Researcher: How can a nanobody grip a surface where acidic side chains, which favor water or polar partners, sit among hydrophobic ones? That is the problem at a helix and its neighboring loops on our target, a bacterial two-component response regulator.

The target sequence is: MVKILLVEDNEMNRDMLKRRLFRKGYEVFIAVDGAEGVELAHSKMPDLILMDMSLPVMDGWEATRQIKADPKTKAIPVIALTAHAMAGDREKCLAAGCNDYDTKPVEFSRLLDKIEVCLKKATAP

The starting nanobody is: QVQLQESGGGLVQAGGSLRLSCAASERTLSSFSMGWFRQGPGKEREFAAAIYKITGITYYADSVKGRFTISRDNDKNTVYLQMNSLKPDDTAVYYCAARKEPGLVSYLTPEAYDYWGQGTQVTVSS

Backbone model:
């Protein structure tokens, strides 16, 4: 079963995404701050991470940089979830090492397509 | 069930240093994320510092950042809080706390922690 780590502090967004991902056959783990996100990336070794960028304790940009800097976790694809549209966000995602990004509020079919693309690339020979 | 015991508290002059220790009785402390909380006179228990069990990431309350350092020695089954540049406002009972599993409650709140020590008094005189 494909494991997704969702790093999101907003209860409504978290519950909605978890339910929808579960219905698509994913196992979902939750972290509620960026440091916990890095912690669970190590302990759960998910197949993909959905990282909200506006998080308490440690923001998602810093969490992504730490994940991508560690040989144990750097191969895990990270999709950024950001409220800041467009021009600066792409460059921030590239700089942090994100594999893709999407904007909030989340449109699930678009996010699901991005998830499937990232998972396919991670397993491609 | 884990029993936690703090030590190292006492009376110190402003500008001084103390090192608090928190030892566990029967379990490896490496199985827990650890926190230090403090409760000053007439105040509620507030977060001071935390260390995450797998990554070792540390986080500090703004009021102590740069002055306090949390660390862990797994061989001694002990967590430390090094407190430097102490101020009278740091006077409090200091508690160590342990959290085994992540949850939906922030490590910054007492409710996130499953086990607590009995506390050690730190008094900073001017």
């Amino acid at each position: 079963m494909v494991k997704i780590l969702l790093v999101e502090d907003n209860e409504m967004n978290r519950d909605m995404l978890k339910r929808r991902l579960f219905r698509k056959g994913y196992e979902v783990f939750i972290a509620v701050d960026g440091a916990e996100g890095v912690e669970l990336a190590h302990s759960k070794m998910p197949d993909l991470i959905l990282m909200d960028m506006s998080l308490p304790v440690m923001d998602g940009w810093e969490a992504t940089r730490q994940i991508k800097a560690d040989p144990k976790t750097k191969a895990i694809p990270v999709i950024a979830l950001t409220a800041h549209a467009m021009a600066g966000d792409r460059e921030k995602c590239l700089a942090a090492g994100c594999n893709d990004y999407d904007t909030k509020p989340v449109e699930f079919s678009r996010l699901l397509d991005k998830i499937e693309v990232c998972l396919k690339k991670a397993t491609a020979p | 069930q884990v029993q936690l015991q703090e030590s190292g508290g006492g009376l110190v002059q402003a500008g001084g240093s103390l090192r608090l220790s928190c030892a566990a009785s029967e379990r490896t402390l490496s199985s827990f994320s650890m926190g230090w909380f403090r409760q000053g006179p007439g105040k509620e228990r507030e977060f001071a510092a935390a260390i995450y069990k797998i990554t070792g990431i540390t986080y500090y309350a703004d009021s102590v950042k740069g002055r306090f350092t949390i660390s862990r020695d797994n061989d001694k089954n002990t967590v430390y809080l090094q407190m430097n540049s102490l101020k009278p406002d740091d006077t409090a009972v200091y508690y160590c706390a342990a959290r085994k599993e992540p949850g939906l409650v922030s490590y910054l709140t007492p409710e996130a922690y499953d086990y607590w020590g009995q506390g050690t008094q730190v008094t900073v005189s001017s």

Modeller: Every structure and binding outcome here comes from computation rather than experiment. Numbering is sequential along each chain, with no antibody scheme.

In the binder's CDR2 loop, Tyr52 lies against target Ala35, Glu36 and Glu39 and hydrogen-bonds to Asp33. The backbone of binder residues 53 to 55 hydrogen-bonds to target Glu39. In CDR3, Arg99 forms a salt bridge with target Glu36. Each design is compared with its parent, the best design so far.

Researcher: Which direction does binding move with Ile57Ser/Tyr107Pro?

Modeller: Sharply downward, in the prediction, and no reliable pose emerges. Ile57 in CDR2 rests on the target's hydrophobic Ala35, Val38 and Met58, while Tyr107 in CDR3 grazes target Glu36. Serine may leave that patch uncovered, and proline may distort CDR3, but their effects cannot be separated.

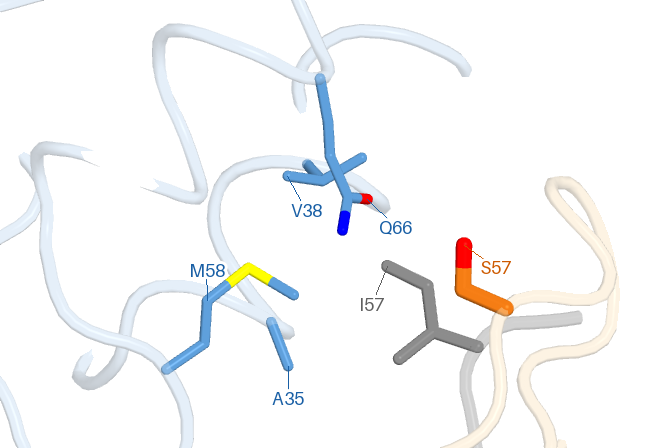
Binder Ile57Ser near target Ala35, Val38 and Met58, with the old side chain gray, the new one orange and target residues blue. These views use one predicted model apiece and draw its polar contacts as dashes; only those that persist from model to model count as bonds in the text.

Researcher: Would Thr55His/Tyr59Ile be expected to raise or lower binding?

Modeller: Lower it greatly, most likely, with no convincing pose. In the parent's CDR2, Thr55 sits against target Val38, Glu39 and His42, and its side chain hydrogen-bonds to Glu39. Binder Tyr59 touches target Val57. Histidine may be too bulky to replace threonine, though either mutation could be responsible.

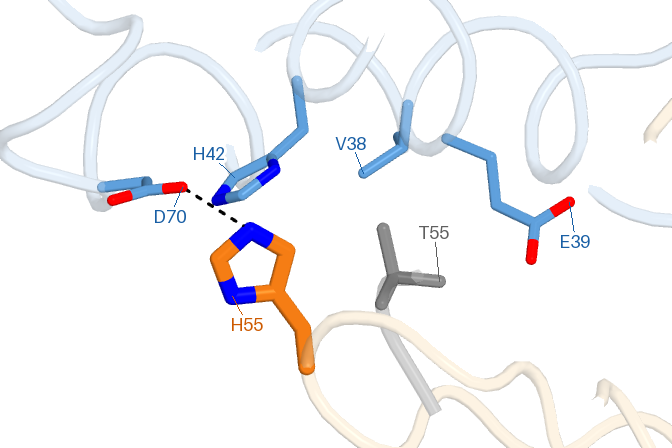
Binder Thr55His beside target Val38, Glu39 and His42.

Researcher: Is Tyr107His/Thr109Arg a stronger binder than the parent?

Modeller: Yes, it is predicted to be stronger, and it becomes the parent. Where Tyr107 only brushes target Glu36, His107 settles against target Val57. Position 109, also in CDR3, makes no lasting contact before or after, and binder Lys53 loses its backbone hydrogen bond to target Glu39. The smaller ring may fit better, but arginine could also help by complementing the site's negative charge from a distance.

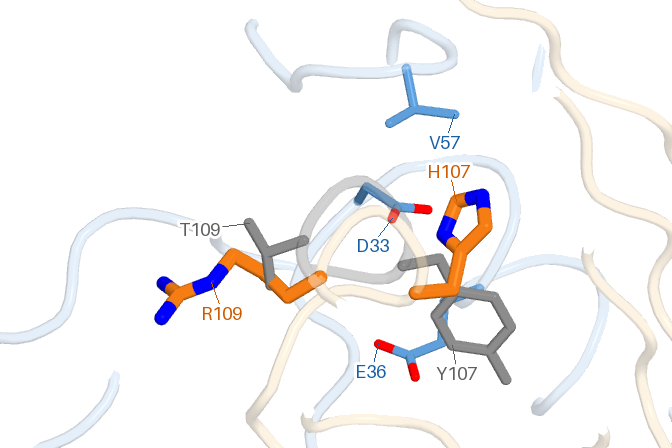
Binder Tyr107His/Thr109Arg with target Asp33, Glu36 and Val57.

Researcher: Which way does binding go with Ile57Asp/Tyr59Ile?

Modeller: Far downward, by prediction, without a dependable pose. Aspartate puts a charge where isoleucine covers target Ala35, Val38 and Met58, and burying it would probably be costly. Replacing the Tyr59 ring that meets target Val57 may add to the loss.

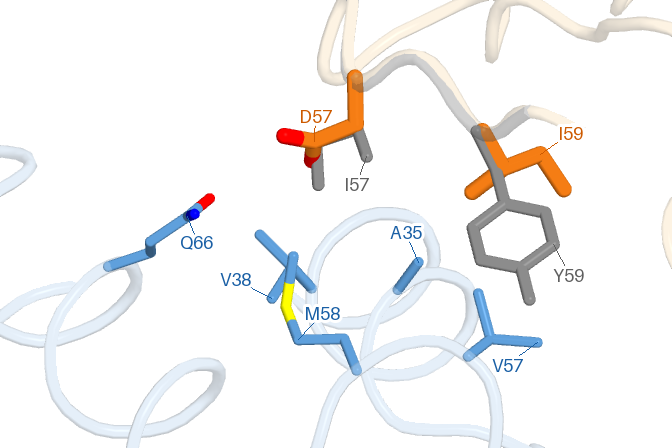
Binder Ile57Asp/Tyr59Ile laid onto the parent's pose, with target Ala35, Val38, Val57 and Met58.

Researcher: Should Lys53Tyr/Ile54Phe raise or lower binding relative to the parent?

Modeller: Lower it, most likely. In CDR2, Tyr53 regains the backbone hydrogen bond to target Glu39, which Lys53 only skims. Phe54 keeps isoleucine's backbone bond to Glu39 and its contacts with target Glu39, His42 and Ser43. Binder Phe32 also gains contacts with target Glu36, Glu39 and Leu40. These contacts do not explain the decline.

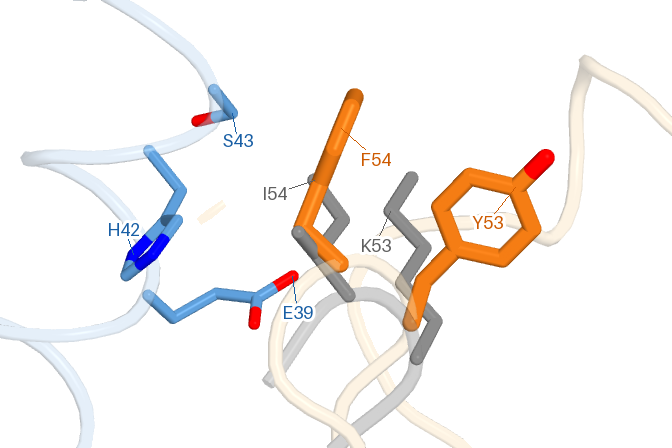
Binder Lys53Tyr/Ile54Phe beside target Glu39, His42 and Ser43.

Researcher: Does Pro102Lys make a stronger binder?

Modeller: No, it is modelled as weaker. Pro102 in CDR3 lies against target Glu36 and Leu40, whereas lysine scarcely reaches Glu36. A positive charge near an acid does not guarantee a salt bridge, and the lost nonpolar packing probably matters more here.

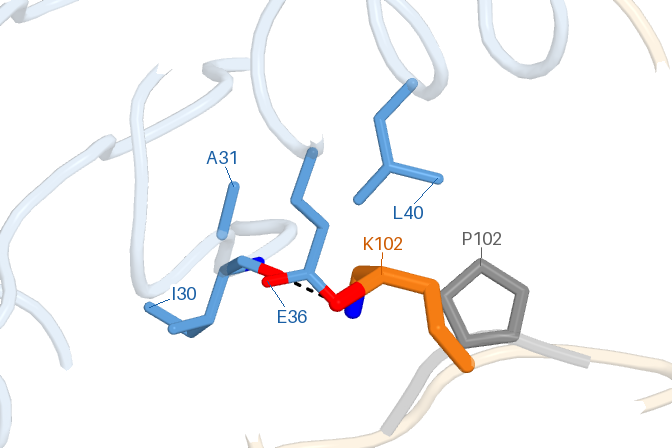
Binder Pro102Lys near target Glu36 and Leu40.

Researcher: Where does Ile57Val take binding?

Modeller: Steeply downward in the prediction, leaving no trustworthy pose. Valine is just one carbon smaller than isoleucine, and this is the only mutation. That suggests hydrophobicity alone is insufficient, and the side chain also needs enough reach toward target Ala35, Val38 and Met58.

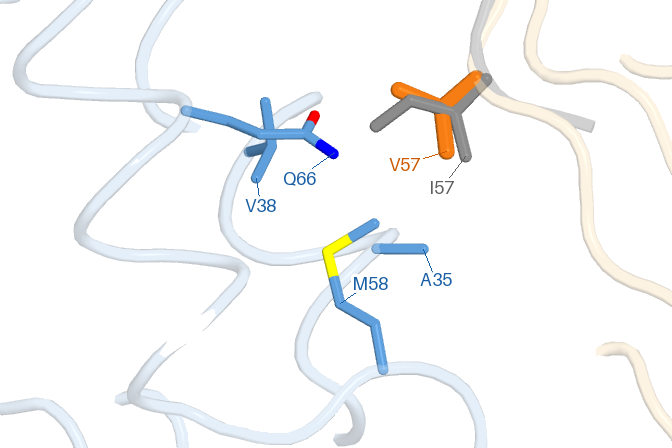
Binder Ile57Val with target Ala35, Val38, Met58 and Gln66.

Researcher: Would you expect Tyr52Ile/Ile57Arg to raise or lower binding?

Modeller: I would expect it to fall a long way, and the binder has no clear placement. Isoleucine removes the ring lying along target Ala35, Glu36 and Glu39, while arginine brings a long, charged side chain to the hydrophobic patch under binder Ile57. Either could unseat CDR2.

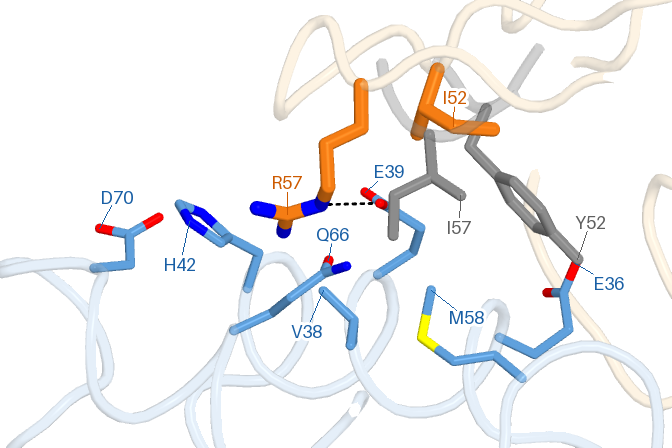
Binder Tyr52Ile/Ile57Arg among target Glu36, Val38, Glu39 and Met58.

Researcher: Is Tyr52Asn/Leu104Phe stronger than the parent?

Modeller: No, it is computed to be much weaker, with no credible pose. Asparagine probably cannot cover the target helix as tyrosine does. However, Leu104 in CDR3 contacts target Ile30, and a bulkier phenylalanine there may share the blame.

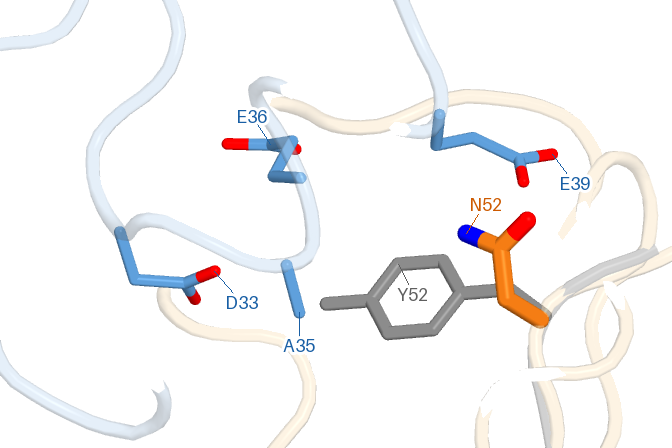
Binder Tyr52Asn laid onto the parent's pose, near target Asp33, Ala35, Glu36 and Glu39.

Researcher: In which direction does Ile54Leu/Pro102Gln shift binding?

Modeller: Downward, the prediction says. Leu54 preserves the backbone bond to target Glu39 and the packing against Glu39, His42 and Ser43. Gln102 touches target Glu39 and Leu40, in place of proline's Glu36 and Leu40. Polar glutamine may suit Leu40 less well, but such similar contacts offer no clear explanation.

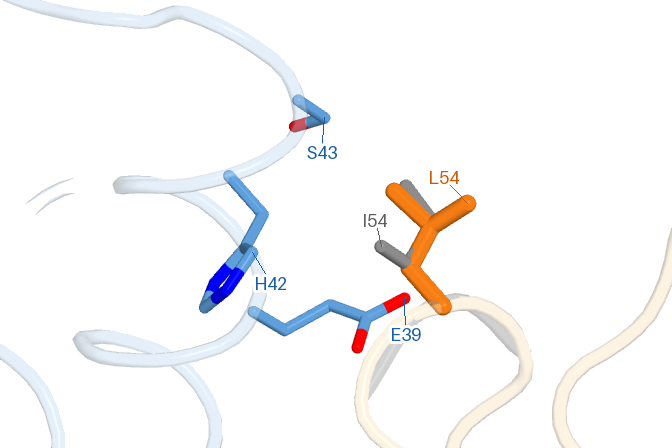
Binder Ile54Leu beside target Glu39, His42 and Ser43.

Researcher: Is Tyr52Asn/Tyr59Trp likely to raise binding or lower it?

Modeller: Likely to lower it severely, and the pose is unresolved. The binder again loses the Tyr52 ring from the target helix, while tryptophan enlarges the side chain facing target Val57. Both designs containing Tyr52Asn fare badly, which casts suspicion on it without isolating it.

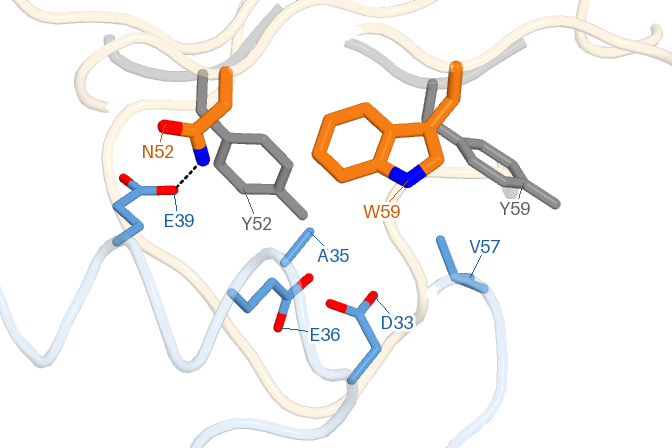
Binder Tyr52Asn/Tyr59Trp with target Ala35, Glu36, Glu39 and Val57.

Researcher: Does Thr55Phe/Tyr59Met bind more strongly than the parent?

Modeller: No, predicted binding is far weaker, with no settled pose. Phenylalanine lacks the hydroxyl that threonine offers target Glu39, and it may crowd target Val38 and His42. That fits the earlier histidine result, although both designs also replace binder Tyr59.

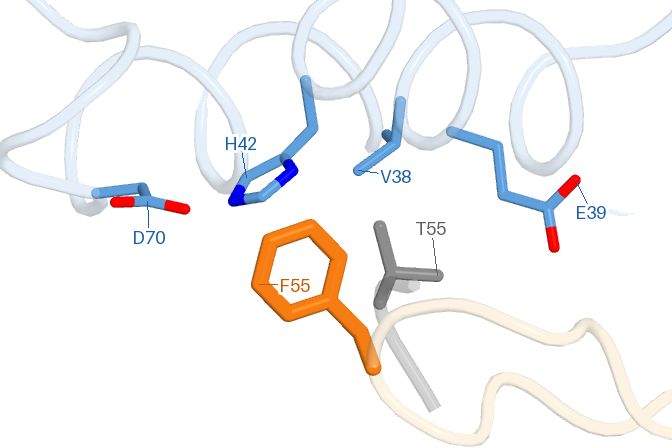
Binder Thr55Phe near target Val38, Glu39 and His42.

Researcher: Which way does binding move with Ile57Leu/Leu104Lys?

Modeller: Upward, as modelled, so both mutations join the parent. Yet both positions make less contact. Leu57 only brushes target Val38 and Gln66 instead of covering Ala35, Val38 and Met58. Lys104 grazes target Ile30 and Val32, where leucine rests against Ile30. Binder Tyr59 and His107 also leave target Val57.

In exchange, binder Tyr52 hydrogen-bonds to target Glu36, binder Pro102 meets target Glu39, and binder Gly103 forms a backbone-to-backbone hydrogen bond with target Val32. The gain may come from the loops settling differently, and neither mutation can be credited alone.

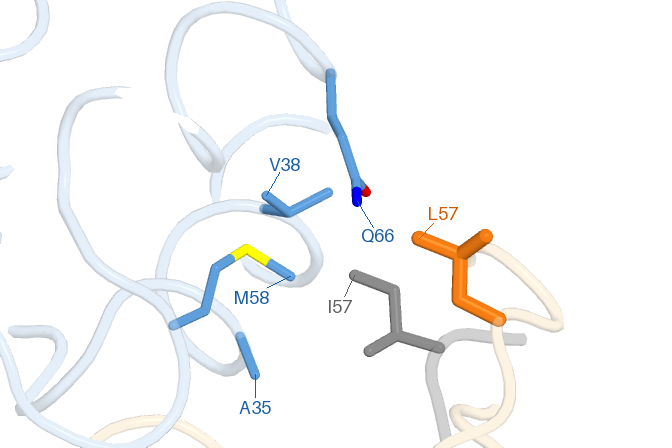
Binder Ile57Leu with target Ala35, Val38, Met58 and Gln66.

Researcher: Would Tyr59Ile by itself raise or lower binding?

Modeller: Lower it, most likely. In this parent, Tyr59 lies on target Ala35 and Met58, whereas isoleucine touches target Ala35 and Val57. Binder Leu57 gains packing against target Ala35 and Met58, as does binder Lys104 against target Ile30. But hydrogen bonds disappear between binder Gly103 and target Val32, and between binder Ser106 and target Asp33. Tyrosine may support an orientation that lets CDR3 make those bonds.

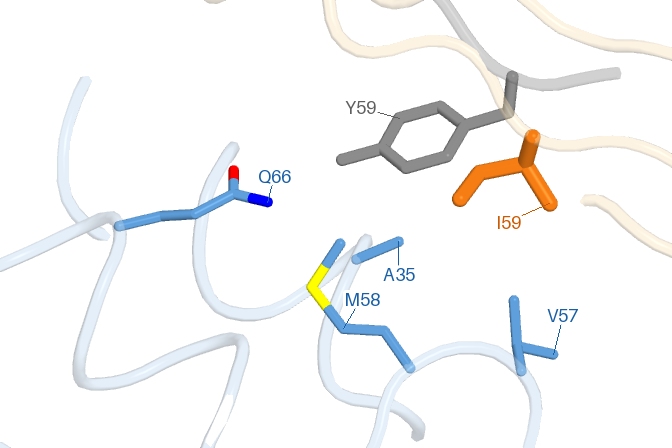
Binder Tyr59Ile near target Ala35, Val57 and Met58.

Researcher: Is Tyr52His/Tyr59Ala a stronger binder?

Modeller: No, it is expected to be far weaker, and no pose is well supported. Histidine may be too short to reproduce Tyr52's packing and hydrogen bond to target Glu36. Alanine removes most of the side chain covering target Ala35 and Met58. Both losses could contribute.

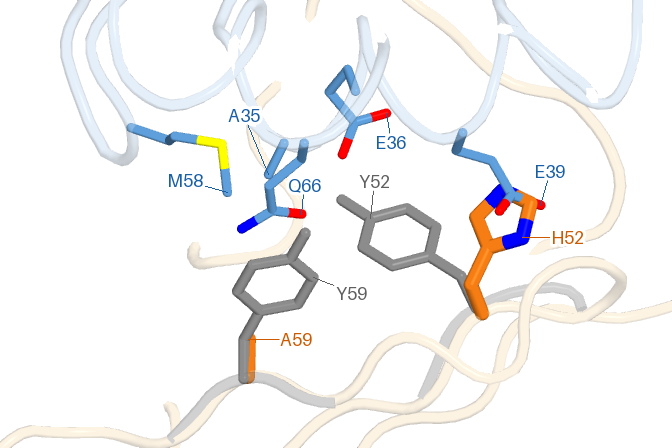
Binder Tyr52His/Tyr59Ala laid onto the parent's pose, with target Ala35, Glu36, Glu39 and Met58.

Researcher: Which direction does binding take with Pro102Val?

Modeller: Upward, by prediction, and the mutation is kept. Proline in this parent contacts target Glu39, while valine reaches both Glu39 and Leu40. A compact, branched hydrocarbon plausibly suits Leu40 better than lysine or glutamine does, although those mutations belong to an earlier parent.

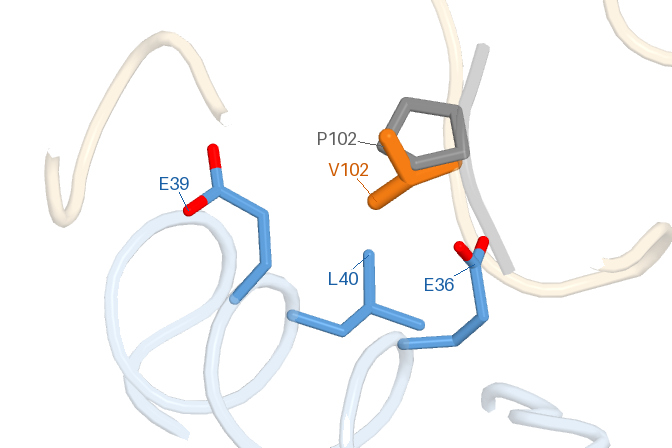
Binder Pro102Val beside target Glu36, Glu39 and Leu40.

Researcher: Which design is best overall?

Modeller: The one carrying Ile57Leu/Pro102Val/Leu104Lys/Tyr107His/Thr109Arg. Its predicted binding is far better than the starting design's, and its interface is modelled with confidence.

Its sequence is: QVQLQESGGGLVQAGGSLRLSCAASERTLSSFSMGWFRQGPGKEREFAAAIYKITGLTYYADSVKGRFTISRDNDKNTVYLQMNSLKPDDTAVYYCAARKEVGKVSHLRPEAYDYWGQGTQVTVSS

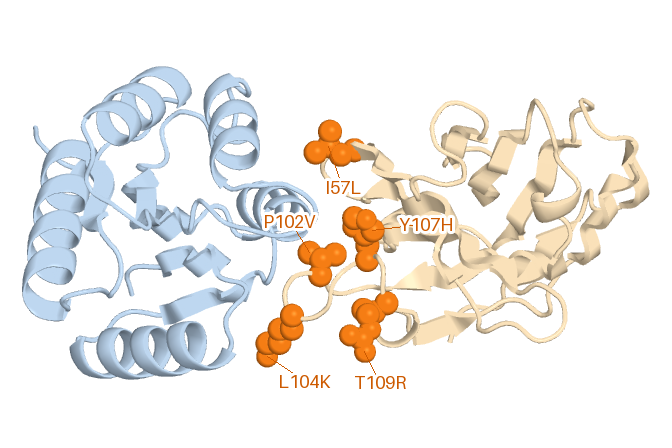
The whole final complex, with the target pale blue, the binder pale orange and side chains that differ from the start as orange spheres.

Researcher: What does this target want from a binder?

Modeller: The predictions favor polar partners for its glutamates, surrounded by well-fitted nonpolar packing. Target Glu39 takes hydrogen bonds from the backbone of binder residues 53 to 55 and from Thr55's small hydroxyl-bearing side chain. Target Glu36 pairs with the binder's positive Arg99 and hydrogen-bonds to Tyr52 and the backbones of Gly103 and His107. Gly103 also bonds to the backbone of target Val32.

For packing, they favor tyrosines at binder positions 52 and 59 around target Ala35, isoleucine at 54 against target His42 and Ser43, and valine at 102 against target Leu40. Binder Leu108, never varied, covers target Val57. Binder position 57 appears to need a hydrophobic side chain the size of leucine or isoleucine.

They argue against smaller or charged residues at 57, rings at 55, long polar side chains at 102, and replacing either tyrosine, though much of that evidence comes from paired mutations. Extra packing does not reliably improve predicted binding, so weigh it against the hydrogen bonds that the loops gain or lose.